# Reading a nanobody interface on a Micromonospora cell wall-binding protein

A tryptophan sits in one of the target's strands, with a second tryptophan next door and arginines nearby. The target is a cell wall-binding protein from Micromonospora, or possibly one domain of it, and the binder is a nanobody. Every structure and binding effect here is computed, not measured.

Target sequence: MSGVSLTLHAMTTWLYAYDGGKPFAWTSDGRDYWIVGGSTWWARRDGKWLYSPRGRVVGYFDGQTVYDSDTHRPAYFVG

Starting nanobody: QVQLVESGGGLVQAGDSLRLSCAASGLTSPIKSLGWFRQAPGREREFVASIDLDTGITYGTDSVKGRFAISRDNAKNTMYLQMNSLKPEDTAVYYCAAGEYRGDLLTFKYWGQGTQVTVSS

Structure prediction before any mutation:
């Protein structure tokens, strides 16, 4: 299952935890990010900013790295 | 208890329209969203569209924008997905789902059994 997903990954972008590299979330449209499993909407991207479903800023992109909006430390990276 | 029953799936040709229905019962106060997901063979289940039950605001994935429209009949506790200009890549089992917020996250916890939509070229 996961191997097939990776083969078809050309239209799917993954975020991995900065420490340890575990998959955290994915997007198929560059806008809405879903936690692994696909049943939980984590955030919506607008520009560099990531907003929770309730509209709170949770992170931001700088290059291929997503920073936590509270700590400003790297949280995830684009794989 | 929450029950979601999909209907309206079928076999259609590319370019056709189809309307899916989701009869929802037992919706309780924690539930704030109804939505549609789909799963094609060999692919992961993906979000299609949803509607916030308090505000009526709708969300939809880009691949169906302009072609699919979600709506709700509050009097009947029924959600609809109007699917226009169907393409073979829309072929999938379509699931109705109900979601609730956990903090800032929206989690879809309740699922129907699905209805098959097949679009032939």
């Amino acid at each position: 299952m996961s191997g097939v997903s990776l083969t078809l990954h050309a239209m799917t972008t993954w975020l991995y935890a900065y420490d340890g590299g575990k998959p955290f979330a994915w997007t198929s449209d560059g806008r809405d990010y879903w936690i692994v499993g696909g049943s939980t909407w984590w955030a919506r991207r607008d520009g560099k900013w990531l907003y929770s479903p309730r509209g709170r800023v949770v992170g931001y992109f700088d290059g291929q790295t997503v920073y936590d909006s509270d700590t400003h430390r790297p949280a995830y990276f684009v794989g | 208890q929450v029950q979601l029953v999909e209907s309206g799936g079928g076999l259609v040709q590319a370019g056709d329209s189809l309307r899916l229905s989701c009869a929802a019962s037992g919706l309780t106060s924690p539930i704030k969203s109804l939505g549609w997901f789909r799963q094609a063979p060999g692919r992961e289940r993906e979000f299609v569209a949803s509607i916030d039950l308090d505000t009526g605001i709708t969300y939809g994935t880009d691949s169906v924008k302009g072609r699919f429209a979600i709506s709700r009949d509050n009097a009947k506790n029924t959600m609809y997905l109007q699917m226009n200009s169907l393409k073979p890549e829309d072929t999938a089992v379509y699931y109705c789902a109900a979601g609730e917020y956990r903090g800032d996250l929206l989690t879809f916890k309740y699922w129907g059994q699905g209805t098959q939509v097949t679009v032939s070229s």

Residues are numbered sequentially along each chain, without an antibody numbering scheme, so that tryptophan is the target's Trp41. Each step changes the nanobody and is compared with the parent sequence, meaning the best design so far.

## Step 1: Y101E+F108D

With Y101E+F108D, does the binder become less sticky toward the target?

Prediction: Yes, far less sticky.

In the parent, Tyr101 of the CDR3 loop rests against the target's Pro53 and Arg54. Phe108, also in CDR3, meets the target's Trp34 and hydrogen-bonds to Ser39, backbone to backbone. With both rings replaced by acids, no reliable pose emerges, plausibly because carboxylates cover nonpolar surfaces poorly.

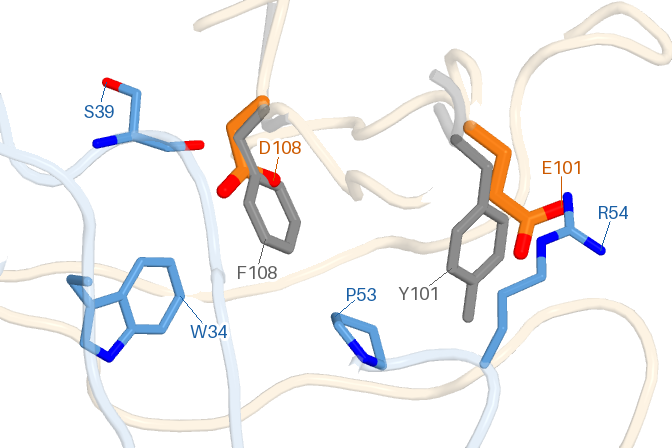
Y101E+F108D overlaid on the parent's pose near target Trp34, Ser39, Pro53 and Arg54, with old side chains gray, new ones orange and target residues blue. In every panel, a dashed line is a polar contact in that particular model; the text goes by what most predictions agree on, which may be fewer bonds.

## Step 2: P30R+L105D

In your view, is P30R+L105D a gain or a loss for binding?

Prediction: Seemingly a gain.

Position 30, in CDR1, has no stable target contact before or after. In CDR3, Asp105 lies against the target's Thr40 and Trp42, as leucine did. The contacts do not explain the gain. Both changes enter the parent sequence.

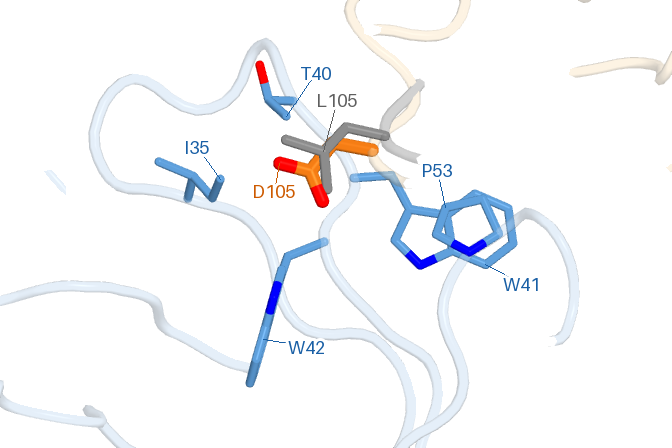
L105D beside target Thr40 and Trp42.

## Step 3: Y59W

Is Y59W affinity-enhancing, affinity-reducing or affinity-neutral?

Prediction: Affinity-reducing.

Tryptophan at this CDR2 position keeps tyrosine's contacts with the target's Trp41 and Arg44, but the binder's Tyr101 loses touch with target Pro53. The larger ring may disturb the neighboring fit.

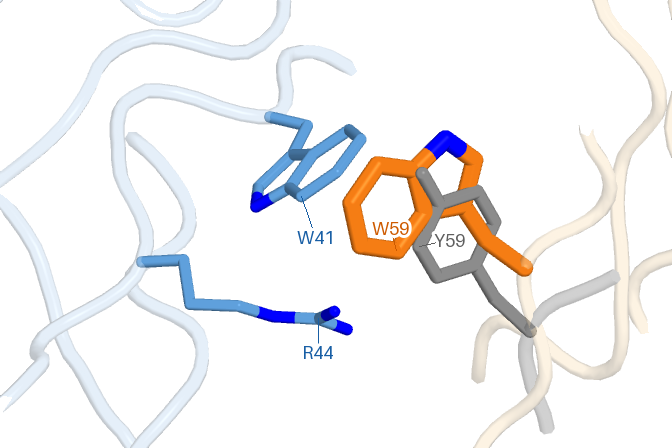
Y59W beside target Trp41 and Arg44.

## Step 4: D104R+L106R

Does D104R+L106R make the binder less sticky?

Prediction: Yes, much less.

In the parent's CDR3, Asp104 touches the target's Ser52 and forms a salt bridge with Arg56. Leu106 nestles against the target's Trp41 and Pro53, its backbone bonded to that of Trp41. The variant cannot be placed with confidence. Added positive charge probably suits this arginine-rich surface badly, and a nonpolar contact is sacrificed too.

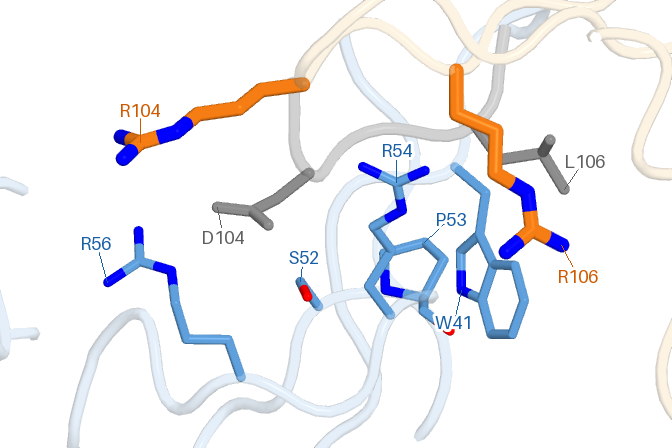
D104R+L106R overlaid on the parent's pose near target Trp41, Pro53 and Arg56.

## Step 5: Y101W+F108N

Would you call Y101W+F108N a gain or a loss for binding?

Prediction: Seemingly a large loss.

No dependable pose remains. Position 101 stays aromatic but grows beside the target's Pro53 and Arg54, while position 108 trades the ring facing Trp34 for a small amide. Either change could be responsible.

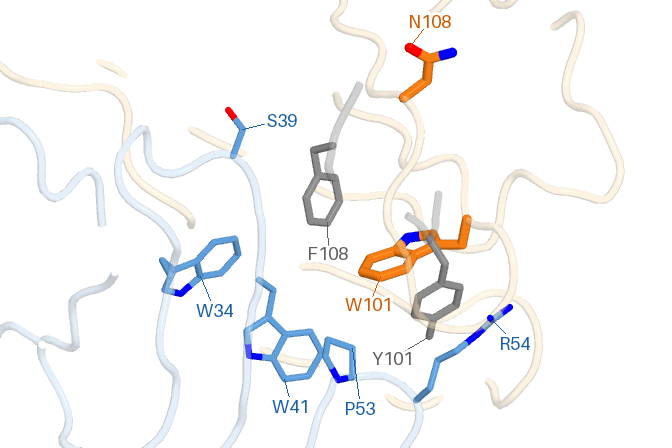
Y101W+F108N overlaid on the parent's pose near target Trp34, Pro53 and Arg54.

## Step 6: Y59R+D104N

How would you categorize Y59R+D104N: affinity-enhancing, affinity-reducing or affinity-neutral?

Prediction: Affinity-reducing.

The binder's Arg59 still reaches target Trp41 but brings a like charge close to Arg44. Asn104 keeps the contact with target Ser52 and gives up the salt bridge to Arg56. Both shifts look electrostatically unfavorable, though their shares cannot be separated.

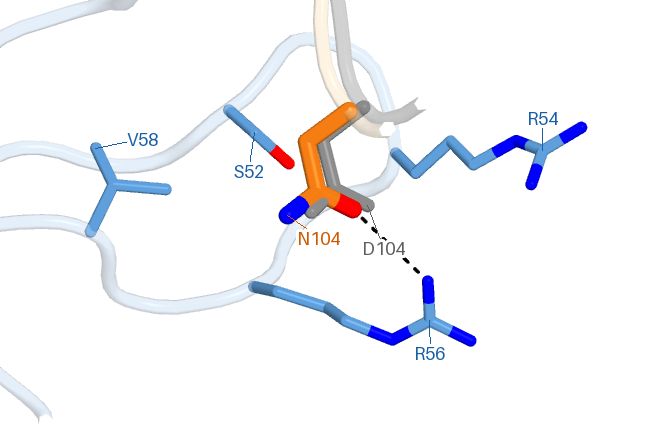
D104N near target Ser52 and Arg56.

## Step 7: F108M

With F108M, does the binder become less sticky?

Prediction: Yes, far less sticky.

This change alone leaves the complex without a trustworthy pose. Methionine is hydrophobic, and its backbone could in principle still bond to the target's Ser39. The likely missing ingredient is the flat ring against target Trp34, a reading consistent with steps 1 and 5.

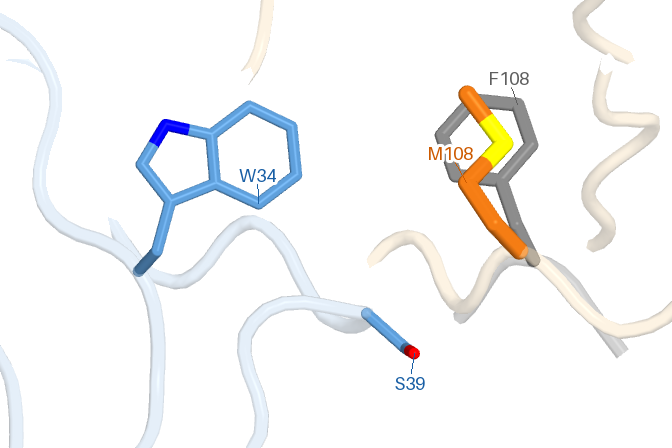
F108M beside target Trp34 and Ser39.

## Step 8: T107H

Is T107H a gain or a loss for binding?

Prediction: Seemingly a gain.

Threonine and histidine at this CDR3 position both hydrogen-bond to the target's Thr40. The imidazole ring may offer better geometry or more surface, but no new partner explains the result. His107 joins the parent sequence.

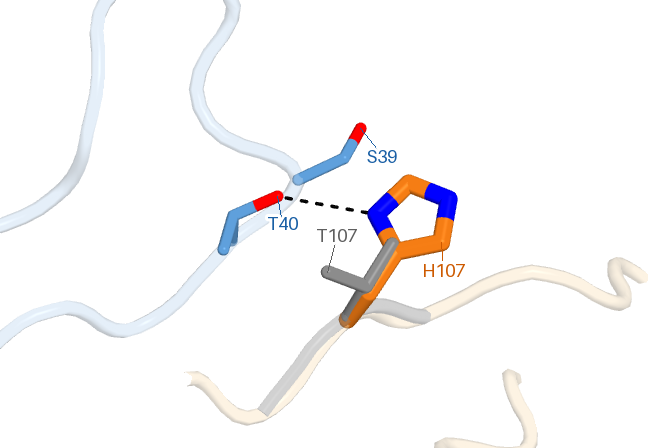
T107H beside target Ser39 and Thr40.

## Step 9: Y101L+H107S

Where does Y101L+H107S belong: affinity-enhancing, affinity-reducing or affinity-neutral?

Prediction: Strongly affinity-reducing.

The binder's Ser107 still hydrogen-bonds to target Thr40 and sits against it. Leu101 reaches target Arg54 but no longer Pro53, and the binder's Asp104 stops resting against Ser52 and Arg56. The smaller side chains may support the loop less well.

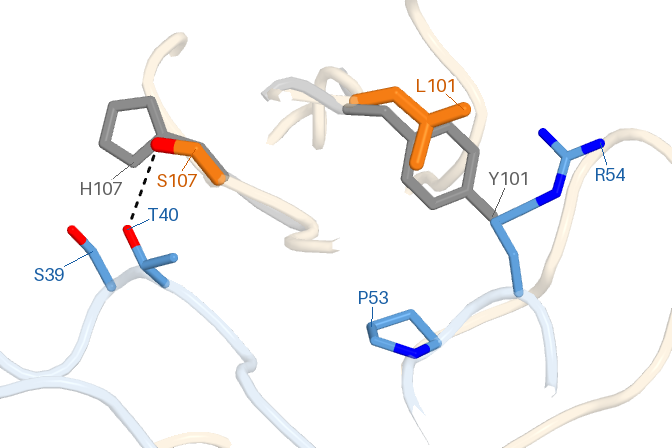
Y101L+H107S near target Thr40, Pro53 and Arg54.

## Step 10: G103P

Does the G103P variant stick less well to the target?

Prediction: Yes, much less well.

Gly103 of CDR3 only grazes the target's Arg54, yet proline here leaves no convincing pose. Glycine allows backbone angles that proline forbids, so the loop probably cannot keep its shape.

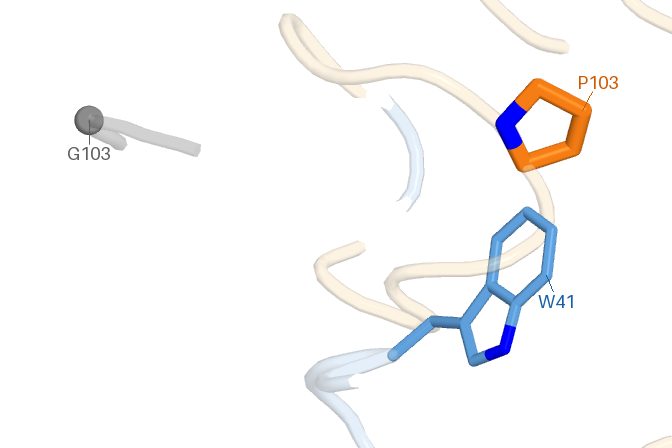
G103P overlaid on the parent's pose near target Trp41.

## Step 11: D104T+D105S

Do you expect a gain or a loss for binding from D104T+D105S?

Prediction: Seemingly a gain.

Thr104 forfeits the salt bridge to target Arg56 and only brushes it, along with Ser52, Pro53 and Val58. Ser105 lightly touches the target's Ile35, Thr40, Trp41 and Trp42.

Elsewhere, the binder's Asp52 and Asp54, both in CDR2, gain salt bridges to target Arg54. The binder's Tyr59 leaves target Arg44 and hydrogen-bonds to the backbone of Pro53. Small neutral residues may let the interface settle differently. Both changes are carried forward.

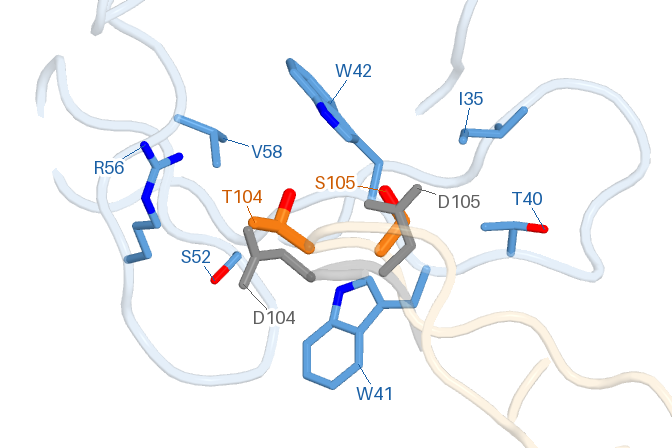
D104T+D105S near target Thr40, Trp42, Ser52 and Arg56.

## Step 12: T104K+F108Y

Is T104K+F108Y affinity-enhancing, affinity-reducing or affinity-neutral?

Prediction: Affinity-reducing.

The binder's Tyr108 preserves the contact with target Trp34 and the backbone bond to Ser39. Lys104, however, puts positive charge near target Arg56, and the binder's Tyr59 loses its bond to Pro53. Repulsion is a plausible cause, though a cost from the added hydroxyl cannot be excluded.

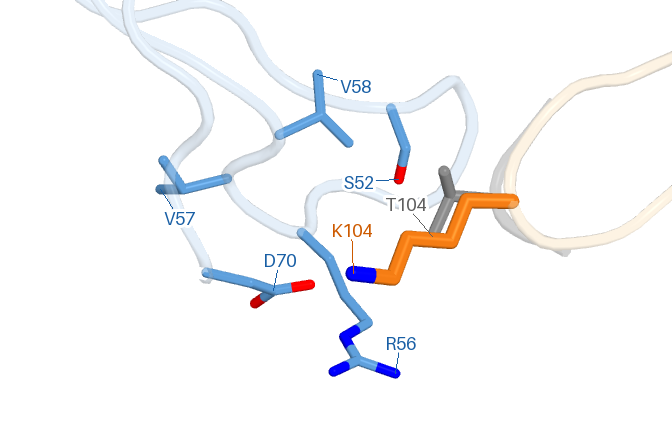
T104K near target Ser52, Arg56 and Val58.

## Step 13: Y101D+L106D

With Y101D+L106D, does the binder become less sticky?

Prediction: Yes, far less sticky.

The parent's Tyr101 now hydrogen-bonds to target Arg54 as well as lying against it and Pro53, while Leu106 covers Trp41 and Pro53. With aspartates at both positions, the pose becomes uncertain. Negative charge near an arginine apparently cannot make up for the lost nonpolar surface.

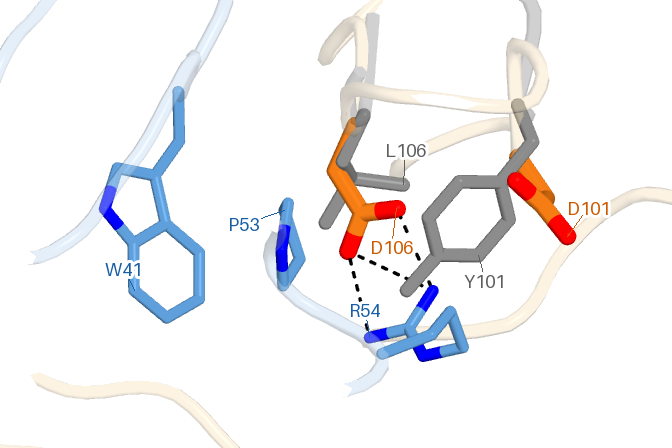
Y101D+L106D beside target Trp41, Pro53 and Arg54.

## Step 14: R102V

In your view, is R102V a gain or a loss for binding?

Prediction: Seemingly neither; a wash.

Although position 102 lies in CDR3, neither arginine nor valine makes lasting contact with the target, which may explain the tolerance. The parent sequence keeps Arg102.

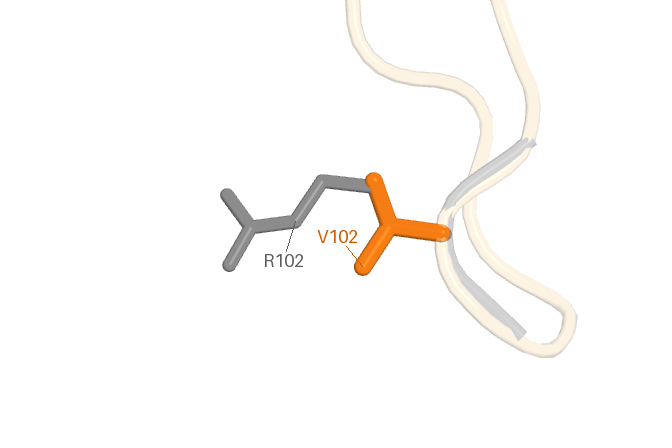
R102V, with no target residue close enough to be drawn.

## Step 15: S105G+L106M

How would you class S105G+L106M: affinity-enhancing, affinity-reducing or affinity-neutral?

Prediction: Strongly affinity-reducing.

The binder's Met106 retains leucine's contacts with target Trp41 and Pro53, including the backbone bond. Gly105, like serine, only skims the target around Thr40 and Trp42. The contacts leave the drop unexplained, though both new residues are more flexible and may loosen the loop.

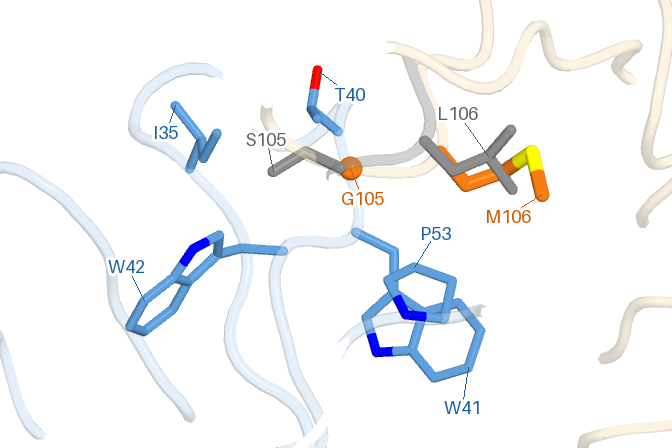
S105G+L106M near target Thr40, Trp41, Trp42 and Pro53.

## Step 16: D52N+L106N

Does D52N+L106N make the binder less sticky?

Prediction: Yes, much less.

No credible pose is found. Asn52 removes the binder charge that paired with target Arg54, and Asn106 puts a polar amide where leucine met the target's Trp41 and Pro53. Either or both could account for the result.

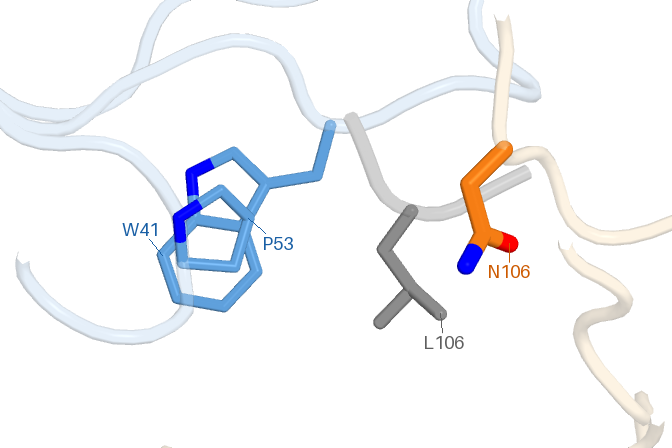
L106N overlaid on the parent's pose near target Trp41 and Pro53.

## Step 17: S105Y+H107L

Would you judge S105Y+H107L a gain or a loss for binding?

Prediction: Seemingly a loss.

The binder's Tyr105 makes fuller contact with the target's Ile35, Thr40 and Trp42, and Thr104 settles against Ser52. Leu107 touches target Ser39, but its side chain cannot hydrogen-bond to Thr40. The extra packing may not repay that missing bond.

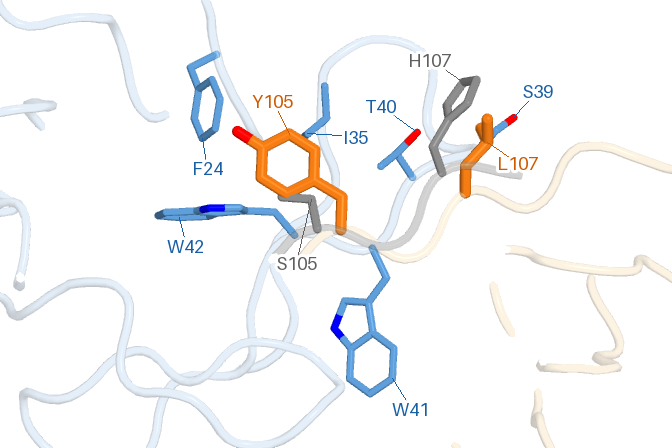
S105Y+H107L near target Ile35, Ser39, Thr40 and Trp42.

## What the predictions favor

The best design comes from step 11 and carries P30R+D104T+L105S+T107H relative to the start. It is predicted to bind far better than the starting nanobody, with a confidently modelled interface.

Final sequence: QVQLVESGGGLVQAGDSLRLSCAASGLTSRIKSLGWFRQAPGREREFVASIDLDTGITYGTDSVKGRFAISRDNAKNTMYLQMNSLKPEDTAVYYCAAGEYRGTSLHFKYWGQGTQVTVSS

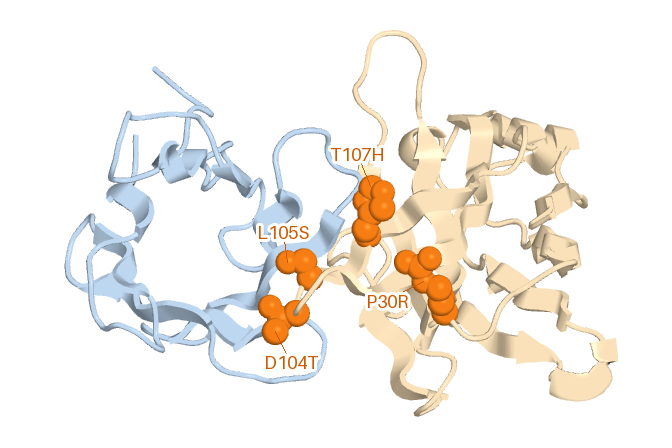
The whole final complex, with the target pale blue, the binder pale orange and side chains that differ from the start as orange spheres.

The predictions favor a CDR3 that pairs its backbone with the target's Ser39 and Trp41 while covering nearby rings. Binder position 108 appears to need an aromatic side chain against target Trp34, which the framework's Phe37 and Phe47 also contact. Leucine is favored at 106, against target Trp41 and Pro53, and tyrosine at 101, against Pro53 and Arg54, although neither position is changed alone. Histidine is preferred at 107, hydrogen-bonded to target Thr40.

Around this core, the best design pairs the binder's Asp52 and Asp54 with target Arg54, and Tyr59 with Trp41 and the Pro53 backbone. Its framework adds a salt bridge from Asp62 to target Arg31 and a hydrogen bond from Arg45 to Ser39. Within CDR3, the models favor glycine over proline at 103, and small, neutral threonine and serine together at 104 and 105.

They argue against positive charge facing the target's Arg44 or Arg56, a bulkier ring at binder position 59, and acids or amides in place of the nonpolar contacts at 101, 106 and 108.